# Designing an antibody against a pyrimidine/purine nucleoside phosphorylase

The target is a pyrimidine/purine nucleoside phosphorylase from unclassified Gallionellaceae.

Target sequence: MSDKFDNVSVGKKANVFFDGKCVSHSVYFPDGSRKTCGVILPGSQLTFNVGAPELMEITAGTCSVKIAGESAFRTYAAGDSFKVAENGSFEIRTAADTVDYVCSFG

Starting antibody Fv, with each chain numbered sequentially: VH: QVQLQESGPGLVKPSQTLSLTCTVSGGSISASYVSWSWIRQPPGKGLEWIGVIYTSGKTNYSPSLKSRVSISWDTSKNQFSLKLSSVTPADTAVYYCARRTFLDYSYVLDYWGQGTMVTVSS VL: QSALTQPPSVSGTPGQSVTISCAGANNNGNTNFEVSWYQQLPGTAPKLMIYKNNKRPSGIPDRFSGSKSGNTASLTISGLQAEDEADYYCASDIYGPYTVFGTGTKLTVL

All structures and outcomes here come from computed predictions of the interface, not from measurements.

## Round 1

Heavy-chain alanine 31, in CDR-H1, has no steady target contact. What does changing it to serine do?

Predicted binding is about the same, so the starting design remains the template, the best so far. Serine makes no steady contact either, and its hydroxyl probably has no partner within reach.

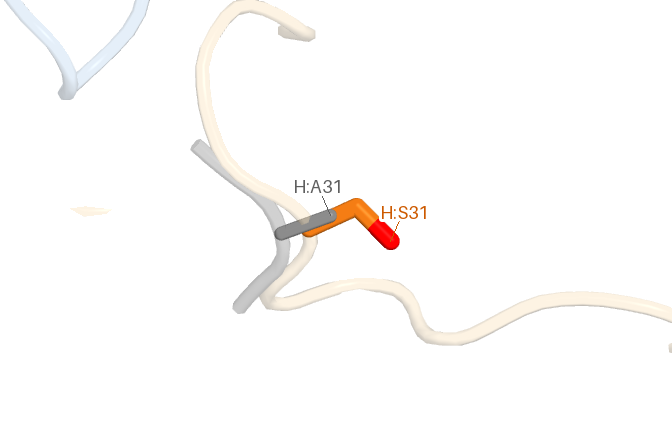
Heavy-chain alanine 31 to serine, old side chain gray and new orange; target residues, blue in these close-ups, are too distant to appear. Only one of the repeated predictions is pictured each time, with dashes for its possible hydrogen bonds; some don't hold up in repeat predictions, and the text doesn't count them.

## Round 2

In CDR-H2, heavy-chain Thr55 and Ser56 both hydrogen-bond to target Asp31, the former backbone to backbone. How does the design fare with threonine 55 to tyrosine and serine 56 to arginine?

It is a poorer predicted binder, and the template stays. Neither new residue can be placed with confidence. Arginine could complement aspartate's charge, but two bulky side chains may crowd this loop.

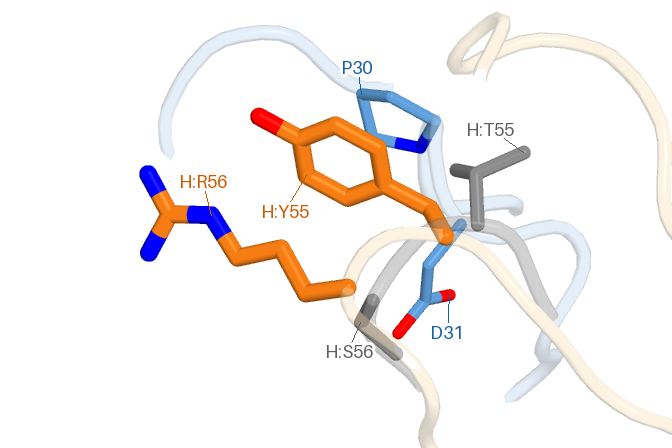
Heavy-chain threonine 55 to tyrosine and serine 56 to arginine, with target Pro30 and Asp31.

## Round 3

Heavy-chain Ser32 grazes target Pro30, and heavy-chain Asn60 grazes target Phe105 and Gly106. What follows from serine 32 to alanine and asparagine 60 to glycine?

Predicted binding hardly moves, and neither replacement is kept. Ala32 still brushes Pro30, while Gly60 has no steady contact. Both original side chains seem peripheral.

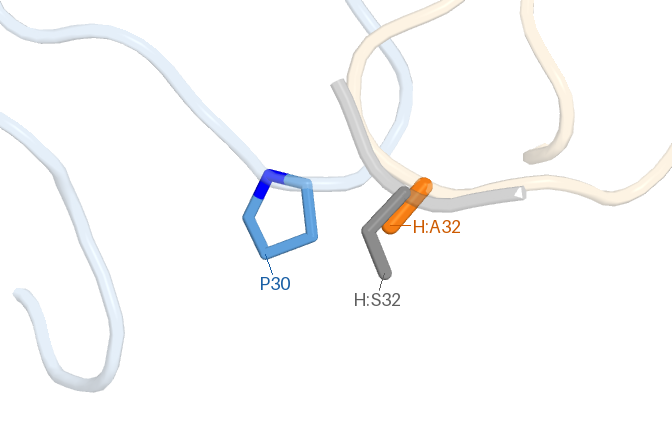
Heavy-chain serine 32 to alanine, with target Pro30.

## Round 4

Heavy-chain Tyr33 hydrogen-bonds to the backbones of target Asn7 and Pro30 and rests against Phe29 and Pro30. What is the effect of tyrosine 33 to phenylalanine?

The design is predicted to bind better and becomes the template. Phe33 gives up the Asn7 bond, keeps the other contacts and adds target Tyr28. Without its hydroxyl, the ring may settle more comfortably into this largely nonpolar patch.

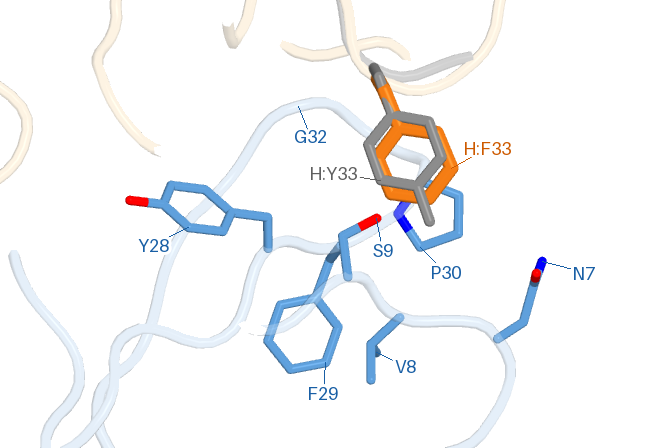
Heavy-chain tyrosine 33 to phenylalanine, with target Asn7, Tyr28, Phe29 and Pro30.

## Round 5

Heavy-chain Ser32 lies at the edge of target Pro30, and light-chain Gly96, in CDR-L3, skims target Arg34 and Phe105. What happens with serine 32 to phenylalanine and glycine 96 to glutamate?

By the model, this variant is less likely to bind, so it is dropped. Phe32 packs against Pro30 and Glu96 against Arg34, without a salt bridge, while light-chain Pro97 trades target Ala52 for Gly106. Either larger side chain may shift the fit.

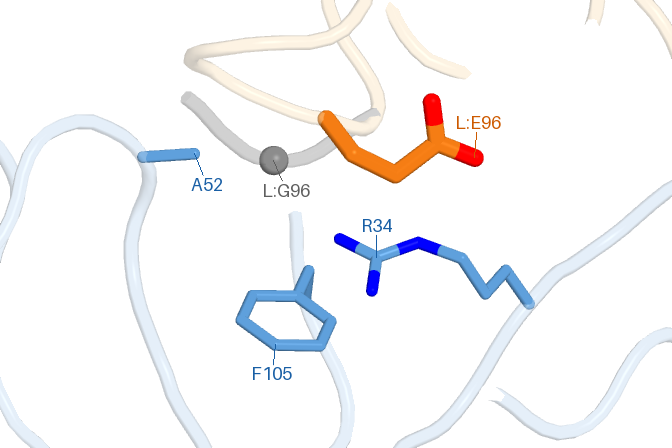
Light-chain glycine 96 to glutamate, with target Arg34, Ala52 and Phe105.

## Round 6

Heavy-chain Ser56 hydrogen-bonds to target Asp31. Heavy-chain Tyr107, in CDR-H3, bonds to target Gly32's backbone and leans on Arg34. How do serine 56 to glycine and tyrosine 107 to leucine compare?

The pair is predicted to bind worse and is set aside. Gly56 has no steady contact, and Leu107 meets target Tyr28 instead. Losing hydrogen bonds could explain this, though the replacements cannot be judged separately.

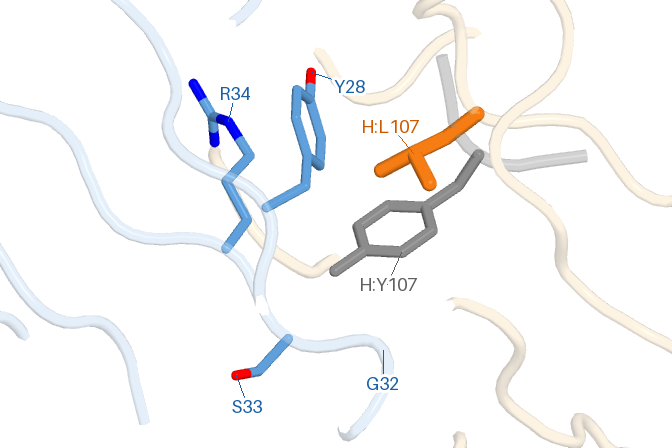
Heavy-chain tyrosine 107 to leucine, with target Tyr28, Gly32 and Arg34.

## Round 7

Heavy-chain Phe102 sits against target Tyr28, and light-chain Pro97 against target Ala52 and Phe105. What comes of phenylalanine 102 to leucine with proline 97 to isoleucine?

A poorer predicted binder results, leaving the template unchanged. Both new residues keep the same partners, but heavy-chain Phe33 loses Tyr28. Aromatic shape or proline's rigidity may matter beyond simple hydrophobicity.

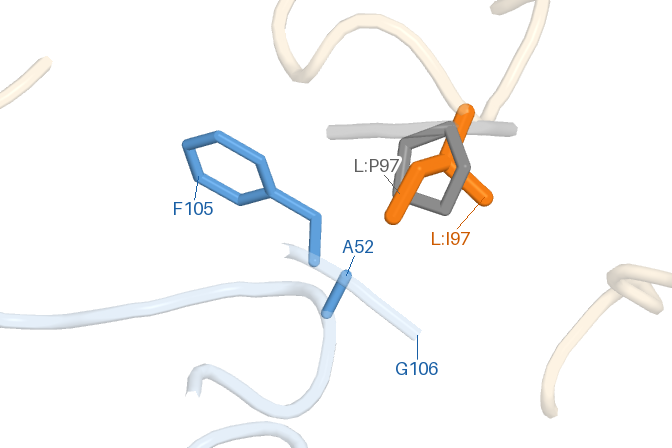
Light-chain proline 97 to isoleucine, with target Ala52 and Phe105.

## Round 8

Heavy-chain Thr55 shares a backbone hydrogen bond with target Asp31. Light-chain Asn32, in CDR-L1, touches target Lys13 and hydrogen-bonds to Asn15. Where do threonine 55 to glutamine and asparagine 32 to tyrosine lead?

The model finds this design less likely to bind, and the template holds. Gln55 keeps the backbone bond and adds packing against Asp31. Tyr32 keeps Lys13 but loses the Asn15 bond, perhaps because a large ring suits this polar spot poorly.

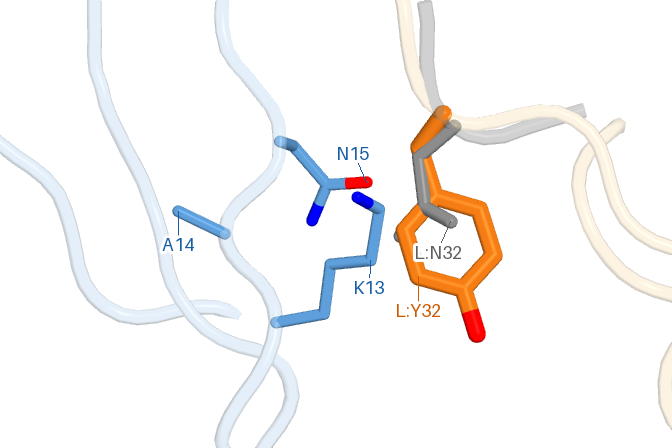
Light-chain asparagine 32 to tyrosine, with target Lys13, Ala14 and Asn15.

## Round 9

Heavy-chain Phe33 covers target Tyr28, Phe29 and Pro30, while heavy-chain Ser56 bonds to target Asp31. What about phenylalanine 33 to leucine with serine 56 to arginine?

This combination is predicted to bind worse and is discarded. Leu33 holds only Pro30, and Arg56 scarcely reaches Asp31. Leucine probably covers too little surface, and arginine's charge yields no salt bridge.

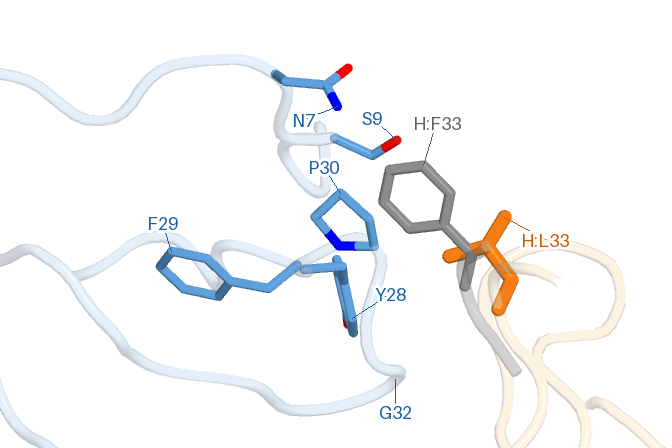
Heavy-chain phenylalanine 33 to leucine, with target Tyr28, Phe29 and Pro30.

## Round 10

Light-chain Asn28 nestles against target Phe17, Phe18 and Phe48 and hydrogen-bonds to the backbones of Phe18 and Asn49. Light-chain Asn32 contacts target Lys13 and Asn15. What results from asparagine 28 to serine and asparagine 32 to tyrosine?

The design is a far poorer predicted binder and is not kept. Ser28 makes only a hydrogen bond to Asn49, and Tyr32 just brushes Asn15. Tyr32 also appears in the milder setback of round 8, which suggests, without isolating it, that Asn28 is an anchor.

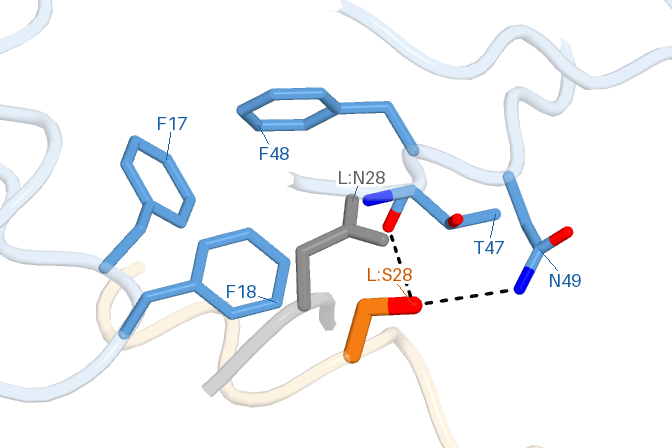
Light-chain asparagine 28 to serine, with target Phe17, Phe18, Phe48 and Asn49.

## Round 11

Heavy-chain Asn60 lightly touches target Phe105 and Gly106, and heavy-chain Tyr107 engages target Gly32 and Arg34. How does changing both to aspartate turn out?

The result is a better predicted binder and the new template. Asp60 remains marginal and Asp107 has no steady contact, so their contacts do not explain the gain. Elsewhere, light-chain Glu34 meets target Lys13, and light-chain Asn32 loses its bond to target Asn15. That bond and Tyr107 both appear dispensable here.

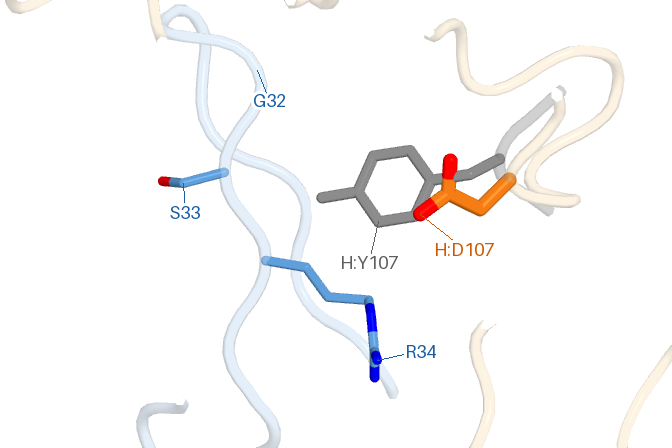
Heavy-chain tyrosine 107 to aspartate, with target Gly32, Ser33 and Arg34.

## Round 12

Light-chain Gly29 skims target Val16 and Phe18, and light-chain Tyr95 skims target Gly51 and Ala52. What do glycine 29 to tyrosine and tyrosine 95 to serine bring?

The variant is much less likely to bind, by the model, so the template stays. Tyr29 packs against Phe18 and Ser95 grazes Ala52, but light-chain Asn28 loses its backbone bond to Phe18. Glycine may permit the loop shape that positions Asn28, although removing Tyr95 could also contribute.

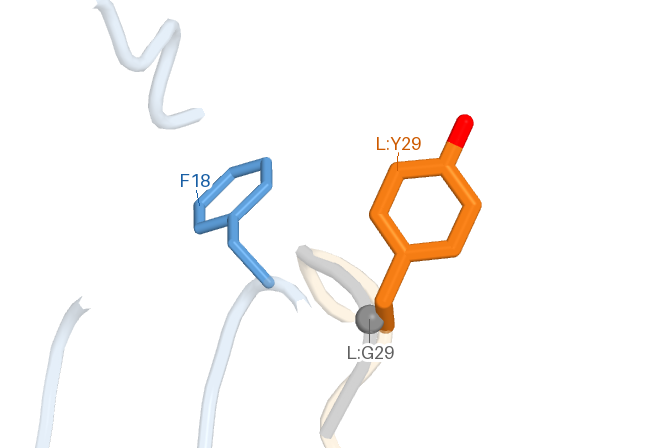
Light-chain glycine 29 to tyrosine, with target Phe18.

## Round 13

Heavy-chain Tyr54 lies across target Asp31, Gly32 and Ser33. How does tyrosine 54 to arginine perform?

It is predicted to bind far worse and is rejected. Arg54 touches the same residues without a salt bridge to Asp31, and the light chain loses contacts with target Lys13 and Arg34. A flat ring probably fits this turn better than a flexible, charged chain.

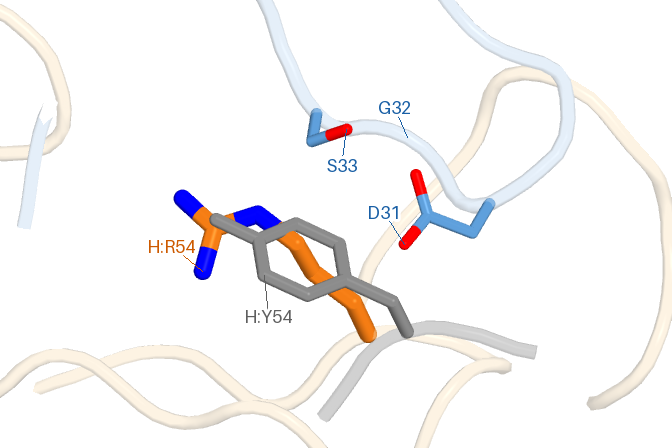
Heavy-chain tyrosine 54 to arginine, with target Asp31, Gly32 and Ser33.

## Round 14

Light-chain Asn32 now hydrogen-bonds to target Lys13 and Ala14, and light-chain Glu34 rests against Lys13. What follows from asparagine 32 to glutamine and glutamate 34 to aspartate?

The template holds, as this is a poorer predicted binder. Asp34 forms a salt bridge with Lys13, but Gln32 lies along target residues 13 to 15 without hydrogen bonds. The longer amide may be misplaced, costing more than the bridge supplies.

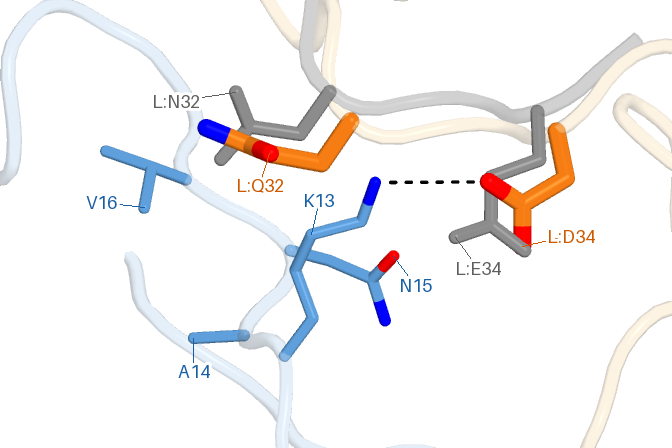
Light-chain asparagine 32 to glutamine and glutamate 34 to aspartate, with target Lys13, Ala14 and Asn15.

## Round 15

Heavy-chain Leu103, in CDR-H3, has no steady target contact, and light-chain Phe33 only grazes target Lys13. What happens with leucine 103 to lysine and phenylalanine 33 to tyrosine?

The model rates this design more likely to bind, and it becomes the template. Neither new residue steadily touches the target, and light-chain Glu34 loses Lys13, so the contacts leave the gain unexplained.

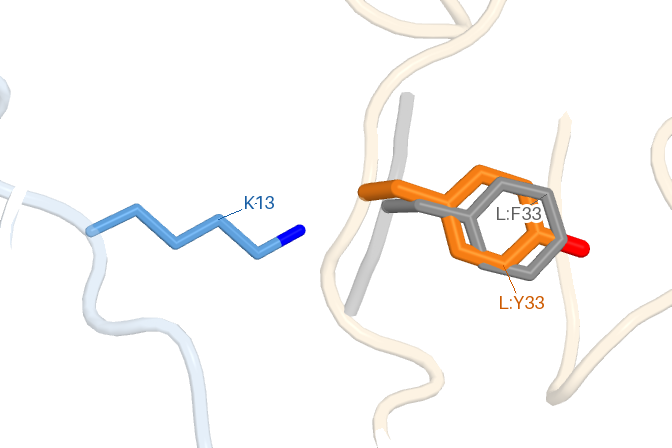
Light-chain phenylalanine 33 to tyrosine, with target Lys13.

## Round 16

Heavy-chain Ser56 touches and hydrogen-bonds to target Asp31, while light-chain Thr31 has no steady contact. What is the effect of serine 56 to asparagine and threonine 31 to proline?

The design is predicted to bind worse and is not carried forward. Asn56 preserves serine's contacts and Pro31 brushes target Val16, but heavy-chain Tyr54 loses Asp31. The larger asparagine may nudge Tyr54, or proline may constrain CDR-L1.

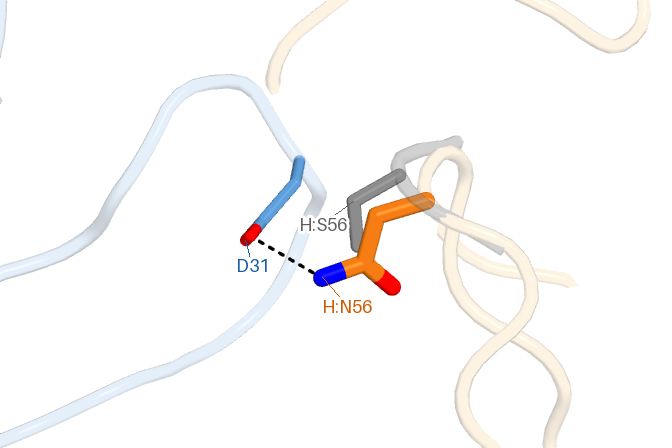
Heavy-chain serine 56 to asparagine, with target Asp31.

## The final design

The best design comes from round 15 and carries heavy-chain Phe33, Asp60, Lys103 and Asp107 and light-chain Tyr33. It is a far better predicted binder than the start, with a moderately confident interface.

Final sequence: VH: QVQLQESGPGLVKPSQTLSLTCTVSGGSISASFVSWSWIRQPPGKGLEWIGVIYTSGKTDYSPSLKSRVSISWDTSKNQFSLKLSSVTPADTAVYYCARRTFKDYSDVLDYWGQGTMVTVSS VL: QSALTQPPSVSGTPGQSVTISCAGANNNGNTNYEVSWYQQLPGTAPKLMIYKNNKRPSGIPDRFSGSKSGNTASLTISGLQAEDEADYYCASDIYGPYTVFGTGTKLTVL

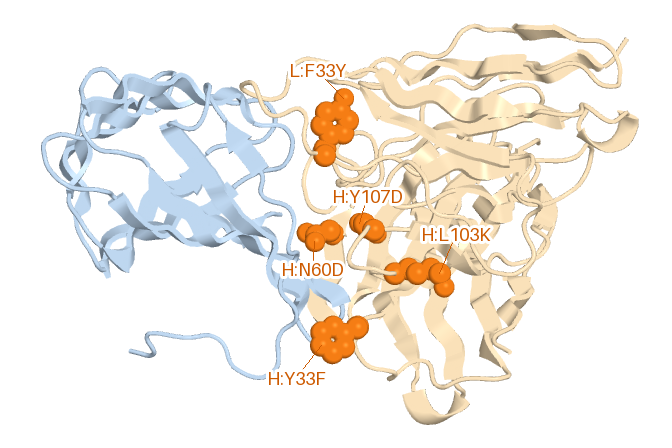
The final complex, target pale blue and antibody pale orange, with side chains that differ from the start as orange spheres.

## What this target wants

Along target residues 28 to 33, the predictions favor heavy-chain aromatic rings: phenylalanine rather than tyrosine at 33, and tyrosine rather than arginine at 54. Only these two preferences rest on single replacements. Paired replacements suggest keeping heavy-chain Phe102 against target Tyr28, and small, polar Thr55 and Ser56 beside target Asp31. Heavy-chain Tyr105 also contacts Tyr28 but is untested.

On the light chain, the predictions favor Asn28 against target Phe17, Phe18 and Phe48, glycine at 29, and compact Asn32 beside target Lys13 and Ala14. They also favor retaining Tyr95, Gly96 and Pro97 near target Gly51, Arg34, Ala52 and Phe105, again on paired evidence. Light-chain Asp93, which forms a salt bridge with target Arg34, is untested.

The predictions argue against crowding these loops, swapping interface rings for leucine, or adding arginine simply because target Asp31 is near. They do favor the more polar pairs at heavy-chain 60 and 107 and at heavy-chain 103 and light-chain 33, though these barely meet the target, if at all.